Tuning a nanobody against a DUF2513 protein

The surface this nanobody covers belongs to a DUF2513 domain-containing protein from Bacillaceae. It spans helices and a loop, where glutamates lie beside nonpolar side chains.

Target: MRRKTMKRDMELIRELLFLIEAQDSIHSQLKIPEEMDRNYVVYQLNLMEQAGLTENNIRYASDQPFYIHSQLTWPGHDFLDSIRNESIWQKSKDSLKSKGLELGQVSFGILTDLVKMKVKESLGMIE

Starting nanobody: QVQLQESGGGLVQAGGSLRLSCTTSGFTSSTGVISWFRQAPGEEREFVGAIGWDGSFTDYADSVKGRFTISRDNAKNTFYLQMNSLKTEDTAVYYCAKVDSPYGYRYASLMDYWGQGTQVTVSS

Computed backbone of the complex, before any changes:
Amino acid sequence: MRRKTMKRDMELIRELLFLIEAQDSIHSQLKIPEEMDRNYVVYQLNLMEQAGLTENNIRYASDQPFYIHSQLTWPGHDFLDSIRNESIWQKSKDSLKSKGLELGQVSFGILTDLVKMKVKESLGMIE
Amino acid sequence: QVQLQESGGGLVQAGGSLRLSCTTSGFTSSTGVISWFRQAPGEEREFVGAIGWDGSFTDYADSVKGRFTISRDNAKNTFYLQMNSLKTEDTAVYYCAKVDSPYGYRYASLMDYWGQGTQVTVSS
């Protein structure tokens, strides 16, 4: 199976946010699923850090990341909390698909606004 | 002792339907996710779909969305995979699995528990 190109992958970023939150200790390395390419994951972690969602410590041996530590920042927790509910997340993706769009075709800010709108709709705060 | 047991596999003609069951026993947690995976010969295990342990959500792989439905029986600790409009490419061993966290349910390597698998064969 062909590896994905190095792009921002919001589905994977969401999964990584959960995996980082689920660590037993702030000193634990990130447990990366065997199905995931470690270099692809590191690419996403670097983007997440640039966006202020995580603080990372990544070390390399023989051009491969052998040590991966990541910790959610305060904004990282806020973002995760906004996308945590699986039903709201699925509805947000469905809204994009109804307009012919995928997650990778909208900016982070637009995605965030869409998710906030779906939360408000689910709470009866808007029509 | 924690166990997952699939049943309901068999031979079916293309266009047909089949319902698989995943009977759970020994679980004390009310959290986590039940996922269905499938594996064709020579392939890696592929995510099919998932249901929250409490039934709060479902999620499906694009390849089966609209044809497969996952449900649970509240009284019997049993989860079902209803497979409709079956195609020859759906032929595989189907597994139910559980992850104790609410996340990572699409990844076989993160599953905490596995069933033994049941064969589904779709003939043309």
């Amino acid at each position: 199976m062909r590896r994905k190109t190095m792009k921002r992958d919001m589905e994977l970023i969401r999964e990584l946010l959960f995996l980082i939150e689920a660590q037993d200790s702030i000193h634990s390395q990130l447990k990366i699923p065997e199905e995931m390419d470690r270099n692809y994951v590191v690419y996403q972690l670097n983007l997440m850090e640039q966006a202020g969602l995580t603080e990372n410590n990544i070390r390399y041996a023989s051009d491969q990341p052998f040590y991966i530590h990541s910790q959610l920042t305060w904004p990282g927790h806020d973002f995760l909390d906004s996308i945590r509910n699986e039903s709201i997340w699925q509805k947000s993706k469905d809204s994009l698909k109804s307009k012919g769009l995928e997650l990778g075709q909208v900016s982070f800010g637009i995605l965030t606004d869409l998710v906030k709108m779906k939360v408000k709709e689910s709470l009866g705060m808007i029509e | 002792q924690v166990q997952l047991q699939e049943s309901g596999g068999g031979l079916v003609q293309a266009g047909g339907s089949l319902r698989l069951s995943c009977t759970t026993s020994g679980f004390t947690s009310s959290t986590g996710v039940i996922s269905w995976f499938r594996q064709a010969p020579g392939e890696e295990r592929e995510f099919v779909g998932a249901i929250g342990w409490d039934g709060s959500f479902t999620d499906y792989a694009d390849s089966v969305k609209g044809r497969f439905t996952i449900s649970r029986d509240n009284a019997k600790n049993t989860f079902y995979l209803q497979m409709n409009s079956l195609k020859t490419e759906d032929t595989a061993v189907y597994y139910c699995a559980k992850v104790d966290s609410p996340y990572g349910y699409r990844y076989a390597s993160l599953m905490d528990y596995w069933g033994q698998g049941t064969q589904v064969t779709v003939s043309s």

All structures and binding effects here come from computation rather than experiment. Numbering is sequential along each chain, and residues belong to the nanobody unless marked as the target's. Its CDR2 and CDR3 loops make the starting contacts. Each design is compared with its parent sequence, the best so far, and substitutions carry forward only where stated.

Problem: In CDR3, Gly104's backbone hydrogen-bonds to target Glu15, Tyr107 rests against target Glu15, Pro33, Glu35 and Met36, and Leu110 touches that proline. Gly32 in CDR1 has no stable contact. Do G32S, G104L, Y107F and L110F compromise recognition?

Solution: Yes, predicted recognition is compromised. No reliable binding arrangement emerges, so contacts cannot show which substitution is responsible.

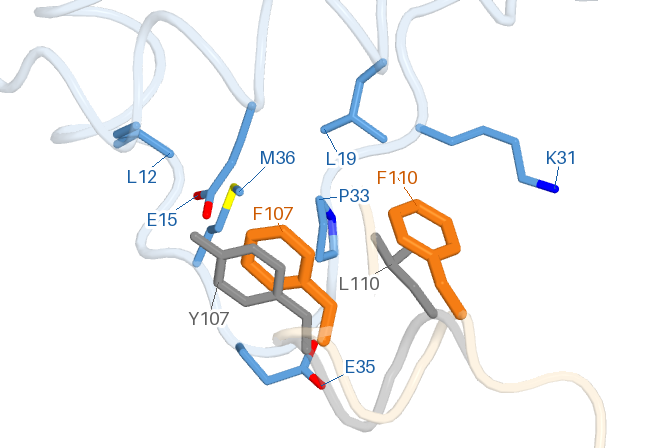
Y107F and L110F (old side chains gray, new orange) are shown near target Glu15, Pro33 and Glu35 (blue). In every panel, a dashed line is a polar contact in that particular model; a bond that most other predictions lack is treated as absent in the text.

Problem: Ser109 in CDR3 hydrogen-bonds to target loop residues Glu34 and Glu35, while Leu110 meets target Pro33. How would S109G and L110I change the interaction?

Solution: They are predicted to weaken it, leaving the nanobody's placement uncertain. Losing serine's hydroxyl may loosen the hold on the loop.

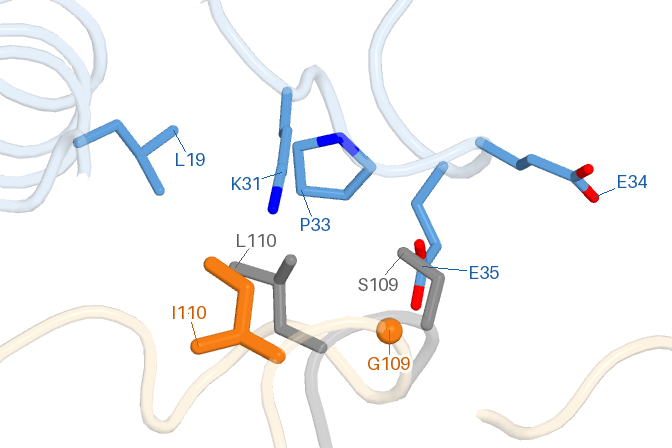
S109G and L110I are shown with target Pro33, Glu34 and Glu35.

Problem: In CDR2, Phe57 touches target Glu86 and Asp59 sits near it. Gly104 and Tyr107 both contact target Glu15. Categorise F57Y, D59I, G104K and Y107M together: affinity-enhancing, affinity-reducing or affinity-neutral?

Solution: Strongly affinity-reducing, by prediction. The complex is too uncertain to reveal why.

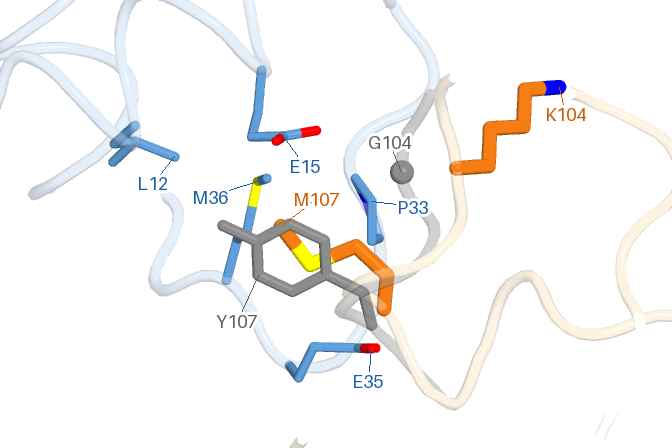
Y107M and G104K are shown with target Glu15, Pro33 and Met36.

Problem: Phe57 leans on target Glu86, and Ala108 in CDR3 hydrogen-bonds through its backbone to target Glu35. Relative to the parent sequence, does the F57N/A108R design bind more tightly or loosely?

Solution: Neither; predicted affinity is about the same. Arg108 adds a salt bridge to target Glu35, but Asn57 makes no lasting contact and Gly104 loses its hydrogen bond. Gains and losses may cancel.

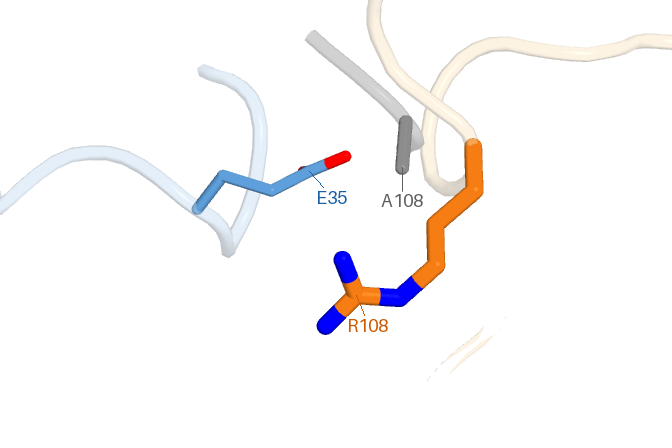
A108R is shown with target Glu35.

Problem: Pro102 in CDR3 has no stable partner, and Ala108 holds target Glu35 by a backbone hydrogen bond. Do P102D and A108K compromise recognition?

Solution: No, predicted recognition improves, and both carry forward. Lys108 keeps the bond and lies against target Glu35, while Asp102 grazes target Glu86. Tyr107 and Ser109 lose some loop contact. Lysine plausibly suits this acidic loop, though its effect is not isolated.

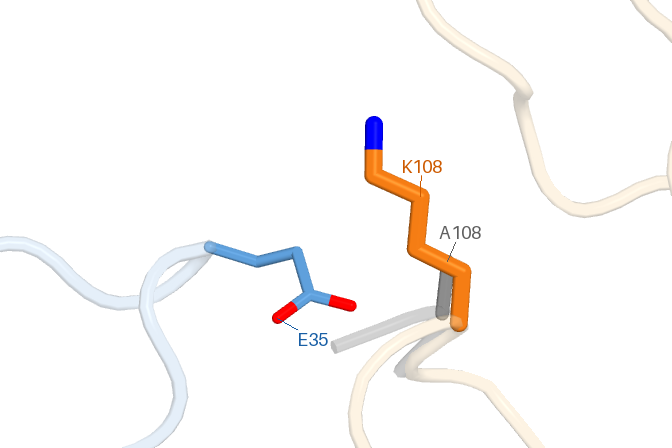
A108K is shown with target Glu35.

Problem: Gly104 bonds to target Glu15, and Tyr107 covers target Glu15, Glu35 and Met36. How would G104N and Y107I change the interaction?

Solution: They are expected to weaken it. Yet Asn104 hydrogen-bonds to target Glu15 and touches target Leu19, while Ile107 keeps tyrosine's partners and adds target Pro33. These contacts do not explain the decline.

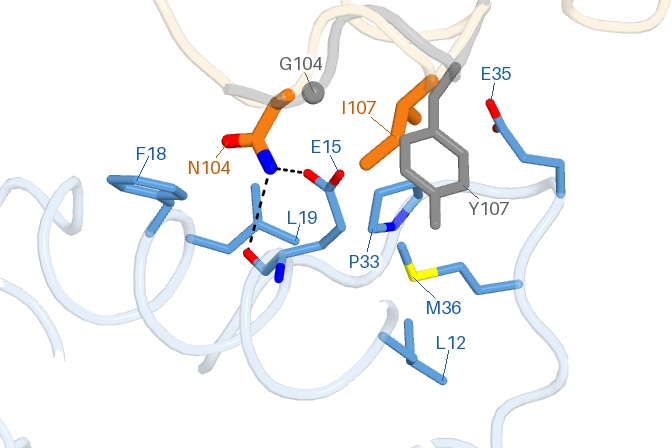
Y107I and G104N are shown with target Glu15, Leu19 and Pro33.

Problem: Gly104 bonds to target Glu15, while its neighbour Tyr105 touches and hydrogen-bonds to target Glu86. Is G104L with Y105D affinity-enhancing, affinity-reducing or affinity-neutral?

Solution: Strongly affinity-reducing, as computed, with no dependable structure. Aspartate removes the aromatic ring and may repel target Glu86.

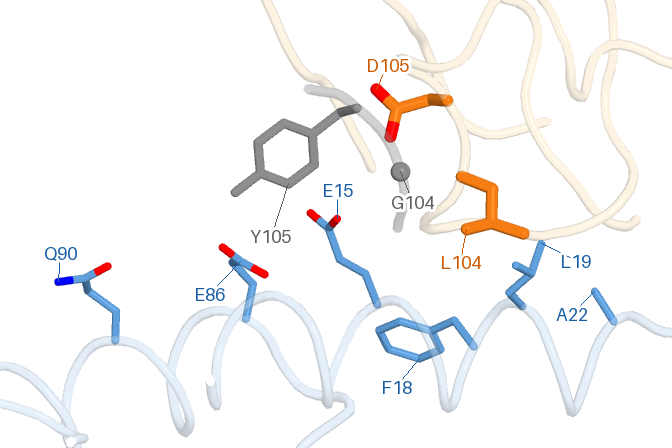
G104L and Y105D are shown with target Glu15, Leu19 and Glu86.

Problem: Asp59 sits near the like charge of target Glu86, Gly104 bonds to target Glu15, and Leu110 touches target Pro33. Val99 in CDR3 has no stable contact. Do D59T, V99I, G104L and L110E make a tighter or looser binder?

Solution: Much tighter, by prediction, and this becomes the parent sequence. Thr59 hydrogen-bonds to target Gln90, Leu104 meets target Leu19, and Glu110 keeps the proline contact. Ile99 remains unengaged. Elsewhere, Phe57 reaches target Gln90, and target Glu15 gains a salt bridge from Arg106 and a hydrogen bond from Tyr107. Reduced repulsion and added nonpolar contact may both help, although G104L also appears in weaker designs.

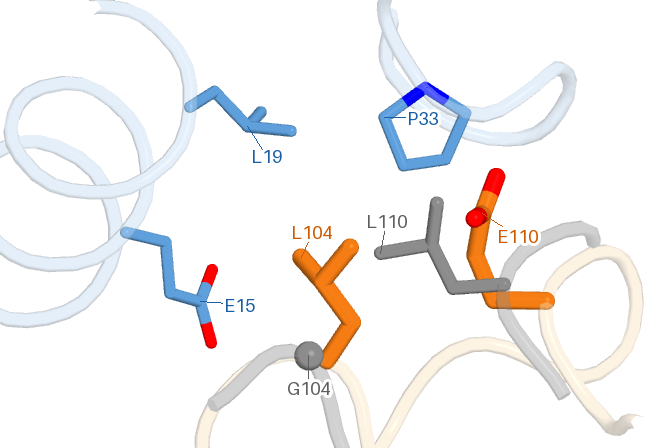
G104L and L110E are shown with target Glu15, Leu19 and Pro33.

Problem: Lys108's backbone bonds to target Glu35, and Glu110 rests on target Pro33. Do K108E and E110Y compromise recognition?

Solution: Yes, predicted recognition suffers badly. Tyr110 gains contact with target Leu19 and a hydrogen bond to target Lys31's backbone, but Ser56, Phe57 and Tyr103 lose contacts. Glu108 keeps the backbone bond while placing negative charge beside target Glu35, a likely penalty.

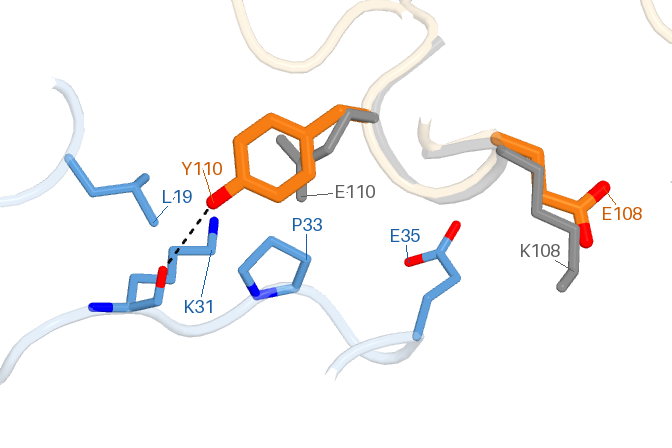
E110Y and K108E are shown with target Leu19, Lys31, Pro33 and Glu35.

Problem: Asp102 brushes target Glu86, and Tyr103 lies against Phe18 and Leu19 on a target helix. How would D102N and Y103M change the interaction?

Solution: They would weaken it, as modelled. Asn102 remains peripheral, and Met103 touches target Arg14 and Phe18, leaving the leucine. An aromatic ring may cover this patch better.

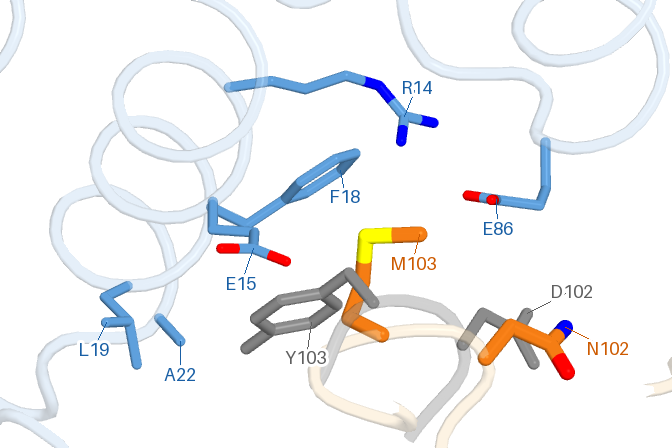
Y103M and D102N are shown with target Arg14, Phe18, Leu19 and Glu86.

Problem: Thr59 hydrogen-bonds to target Gln90, Tyr105 to target Glu86 and Gln90, and Lys108 to target Glu35. Arg106 pairs with target Glu15. Taken together, do T59N, Y105N, R106H and K108E enhance affinity, reduce it or leave it unchanged?

Solution: They sharply reduce predicted affinity, and no convincing complex forms. Giving up positive charges beside target glutamates probably contributes.

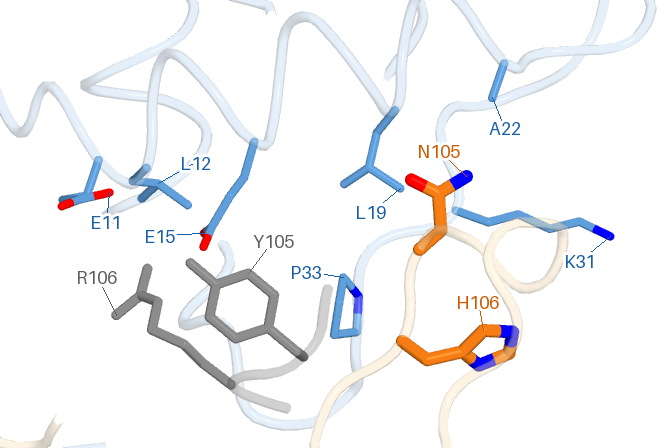
R106H and Y105N are laid onto the parent's pose, with target Glu11, Glu15 and Leu19 drawn.

Problem: Ser56 in CDR2 makes a backbone hydrogen bond to target Ser87, and Tyr103 covers target Phe18 and Leu19. Is the S56Y/Y103V design a tighter or looser binder than the parent sequence?

Solution: Far looser, by prediction. Tyr56 rests against target Ser87 and Val103 against target Glu15 and Phe18, while Thr59 and Tyr105 lose their bonds to target Gln90. The altered side-chain sizes may shift how the nanobody sits.

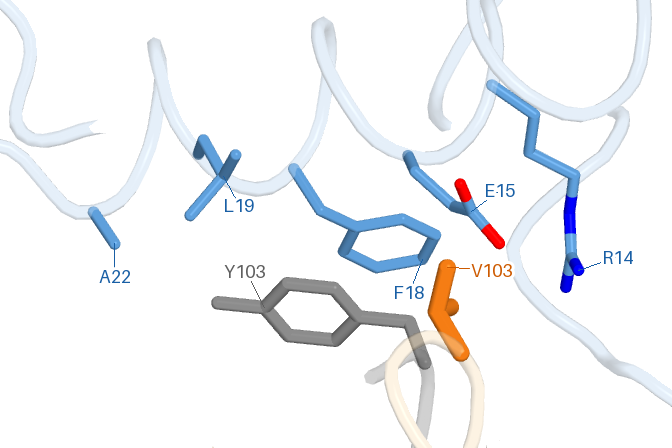
Y103V is shown with target Glu15, Phe18 and Leu19.

Problem: Thr59 hydrogen-bonds to target Gln90, while Asp100 in CDR3 has no stable contact. Do T59D and D100E compromise recognition?

Solution: Yes, computed recognition is compromised. Glu100 stays unengaged, and Tyr103 leaves target Leu19. Asp59 trades the hydrogen bond for a like charge near target Glu86, the likelier cause.

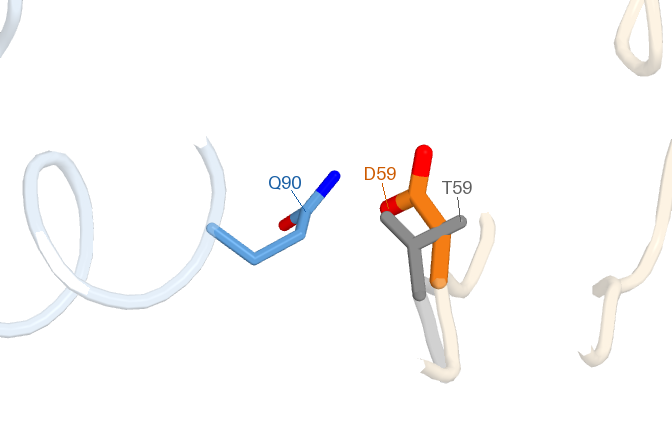
T59D is shown with target Gln90.

Problem: Neither Ile99 nor Asp100 consistently touches the target. How would I99G and D100E change the interaction?

Solution: They are predicted to strengthen it, and both join the parent sequence. Neither new residue engages the target, and Phe57 leaves target Gln90, so contacts do not explain the gain. A change in CDR3's shape or flexibility is one possibility.

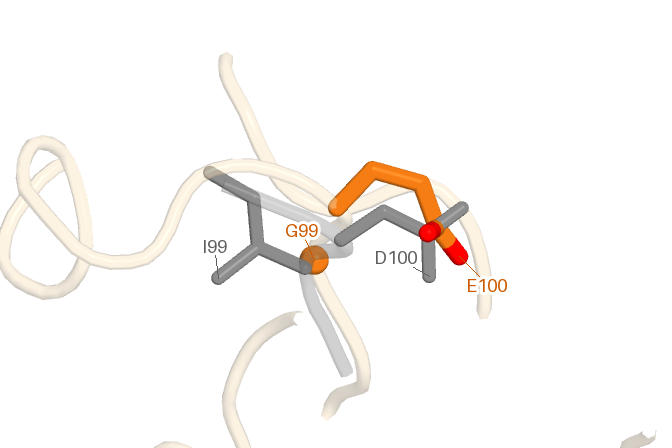
I99G and D100E are shown, with no target residue close enough to draw.

Problem: Thr59 bonds to target Gln90, and Glu110 touches target Pro33. Categorise T59D with E110W: affinity-enhancing, affinity-reducing or affinity-neutral?

Solution: Strongly affinity-reducing, as modelled. Trp110 spreads across target Leu19, Lys31 and Pro33, but Asp59 has no stable partner, Tyr103 and Leu104 lose contacts, and Arg106's salt bridge breaks. The bulky ring may displace its neighbours, compounding the lost threonine bond.

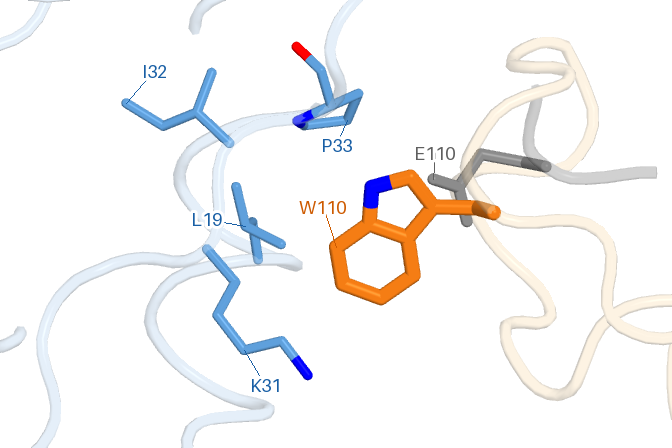
E110W is shown with target Leu19, Lys31 and Pro33.

Problem: Thr58 in CDR2 only grazes target Gln90, whereas Arg106 forms a salt bridge with target Glu15. Relative to the parent sequence, is T58H/R106Y tighter or looser?

Solution: Predicted binding is far looser, with no settled orientation. Tyrosine cannot replace arginine's charge, which may explain much of the loss.

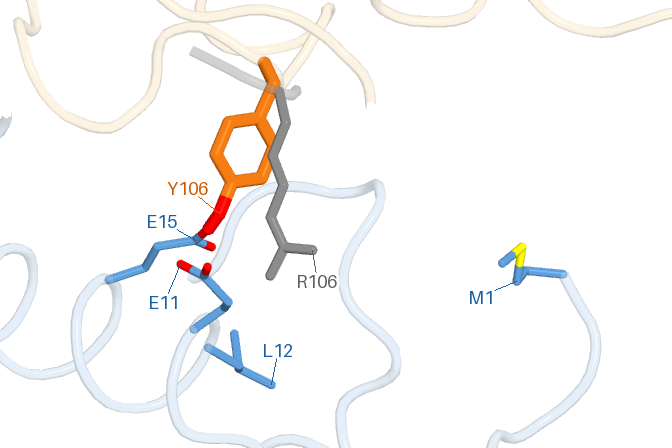
R106Y is shown with target Glu11, Leu12 and Glu15.

Problem: Phe57 touches target Glu86, while Thr59, Tyr105 and Tyr107 hydrogen-bond to target Gln90, Glu86 and Glu15, respectively. Do F57Y, T59E, Y105F and Y107F compromise recognition?

Solution: Yes, predicted recognition is severely compromised, and the geometry is unreliable. Removing the hydroxyls at 105 and 107 and adding an acid at 59 could each contribute.

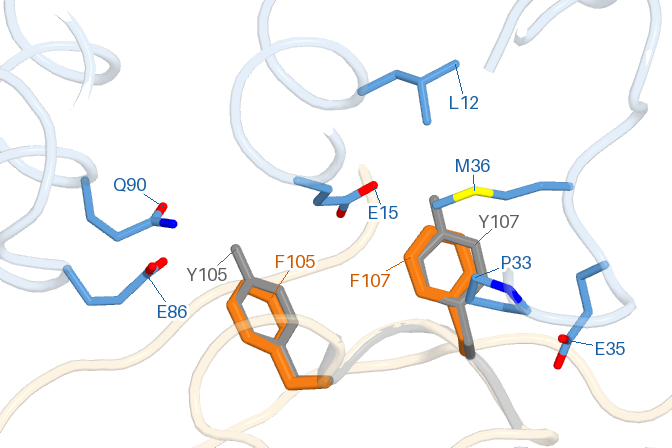
Y107F and Y105F are laid onto the parent's pose, with target Glu15, Glu35 and Glu86 drawn.

The best design carries D59T, V99G, D100E, P102D, G104L, A108K and L110E. Its interface is confidently modelled, and it is predicted to bind far better than the starting nanobody.

Final nanobody: QVQLQESGGGLVQAGGSLRLSCTTSGFTSSTGVISWFRQAPGEEREFVGAIGWDGSFTTYADSVKGRFTISRDNAKNTFYLQMNSLKTEDTAVYYCAKGESDYLYRYKSEMDYWGQGTQVTVSS

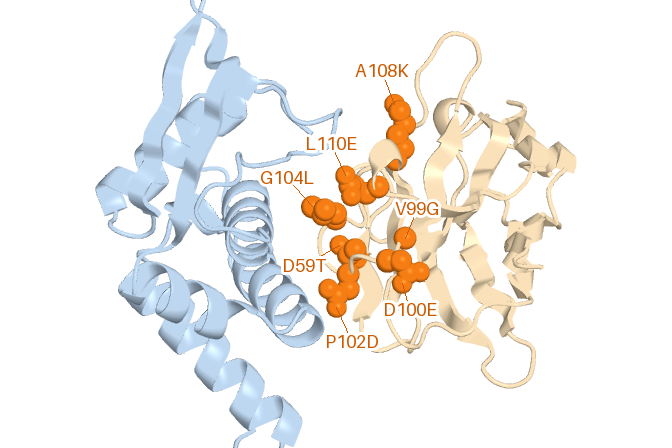
The whole complex shows the target in pale blue and the nanobody in pale orange, with substituted side chains as orange spheres.

What does this target want? The predictions favor a CDR3 that answers its glutamates. Positive Arg106 pairs with target Glu15, Lys108 and the hydroxyl-bearing Ser109 hold target Glu35, and Tyr105 and Tyr107 hydrogen-bond to target Glu86 and Glu15. Aromatic Tyr103 and aliphatic Leu104 cover the nonpolar target residues Phe18, Leu19 and Pro33. In CDR2, Phe57 rests on target Glu86, and a neutral threonine at 59 bonds to target Gln90. Framework residues Asp62 and Lys65 add salt bridges to target Lys97 and Asp94.

Because the substitutions come in groups, single-position preferences remain inferences. Still, the predictions favor avoiding acids at 59, 105 and 108, avoiding large aromatics at 110, and keeping Arg106 and the tyrosines at 103, 105 and 107.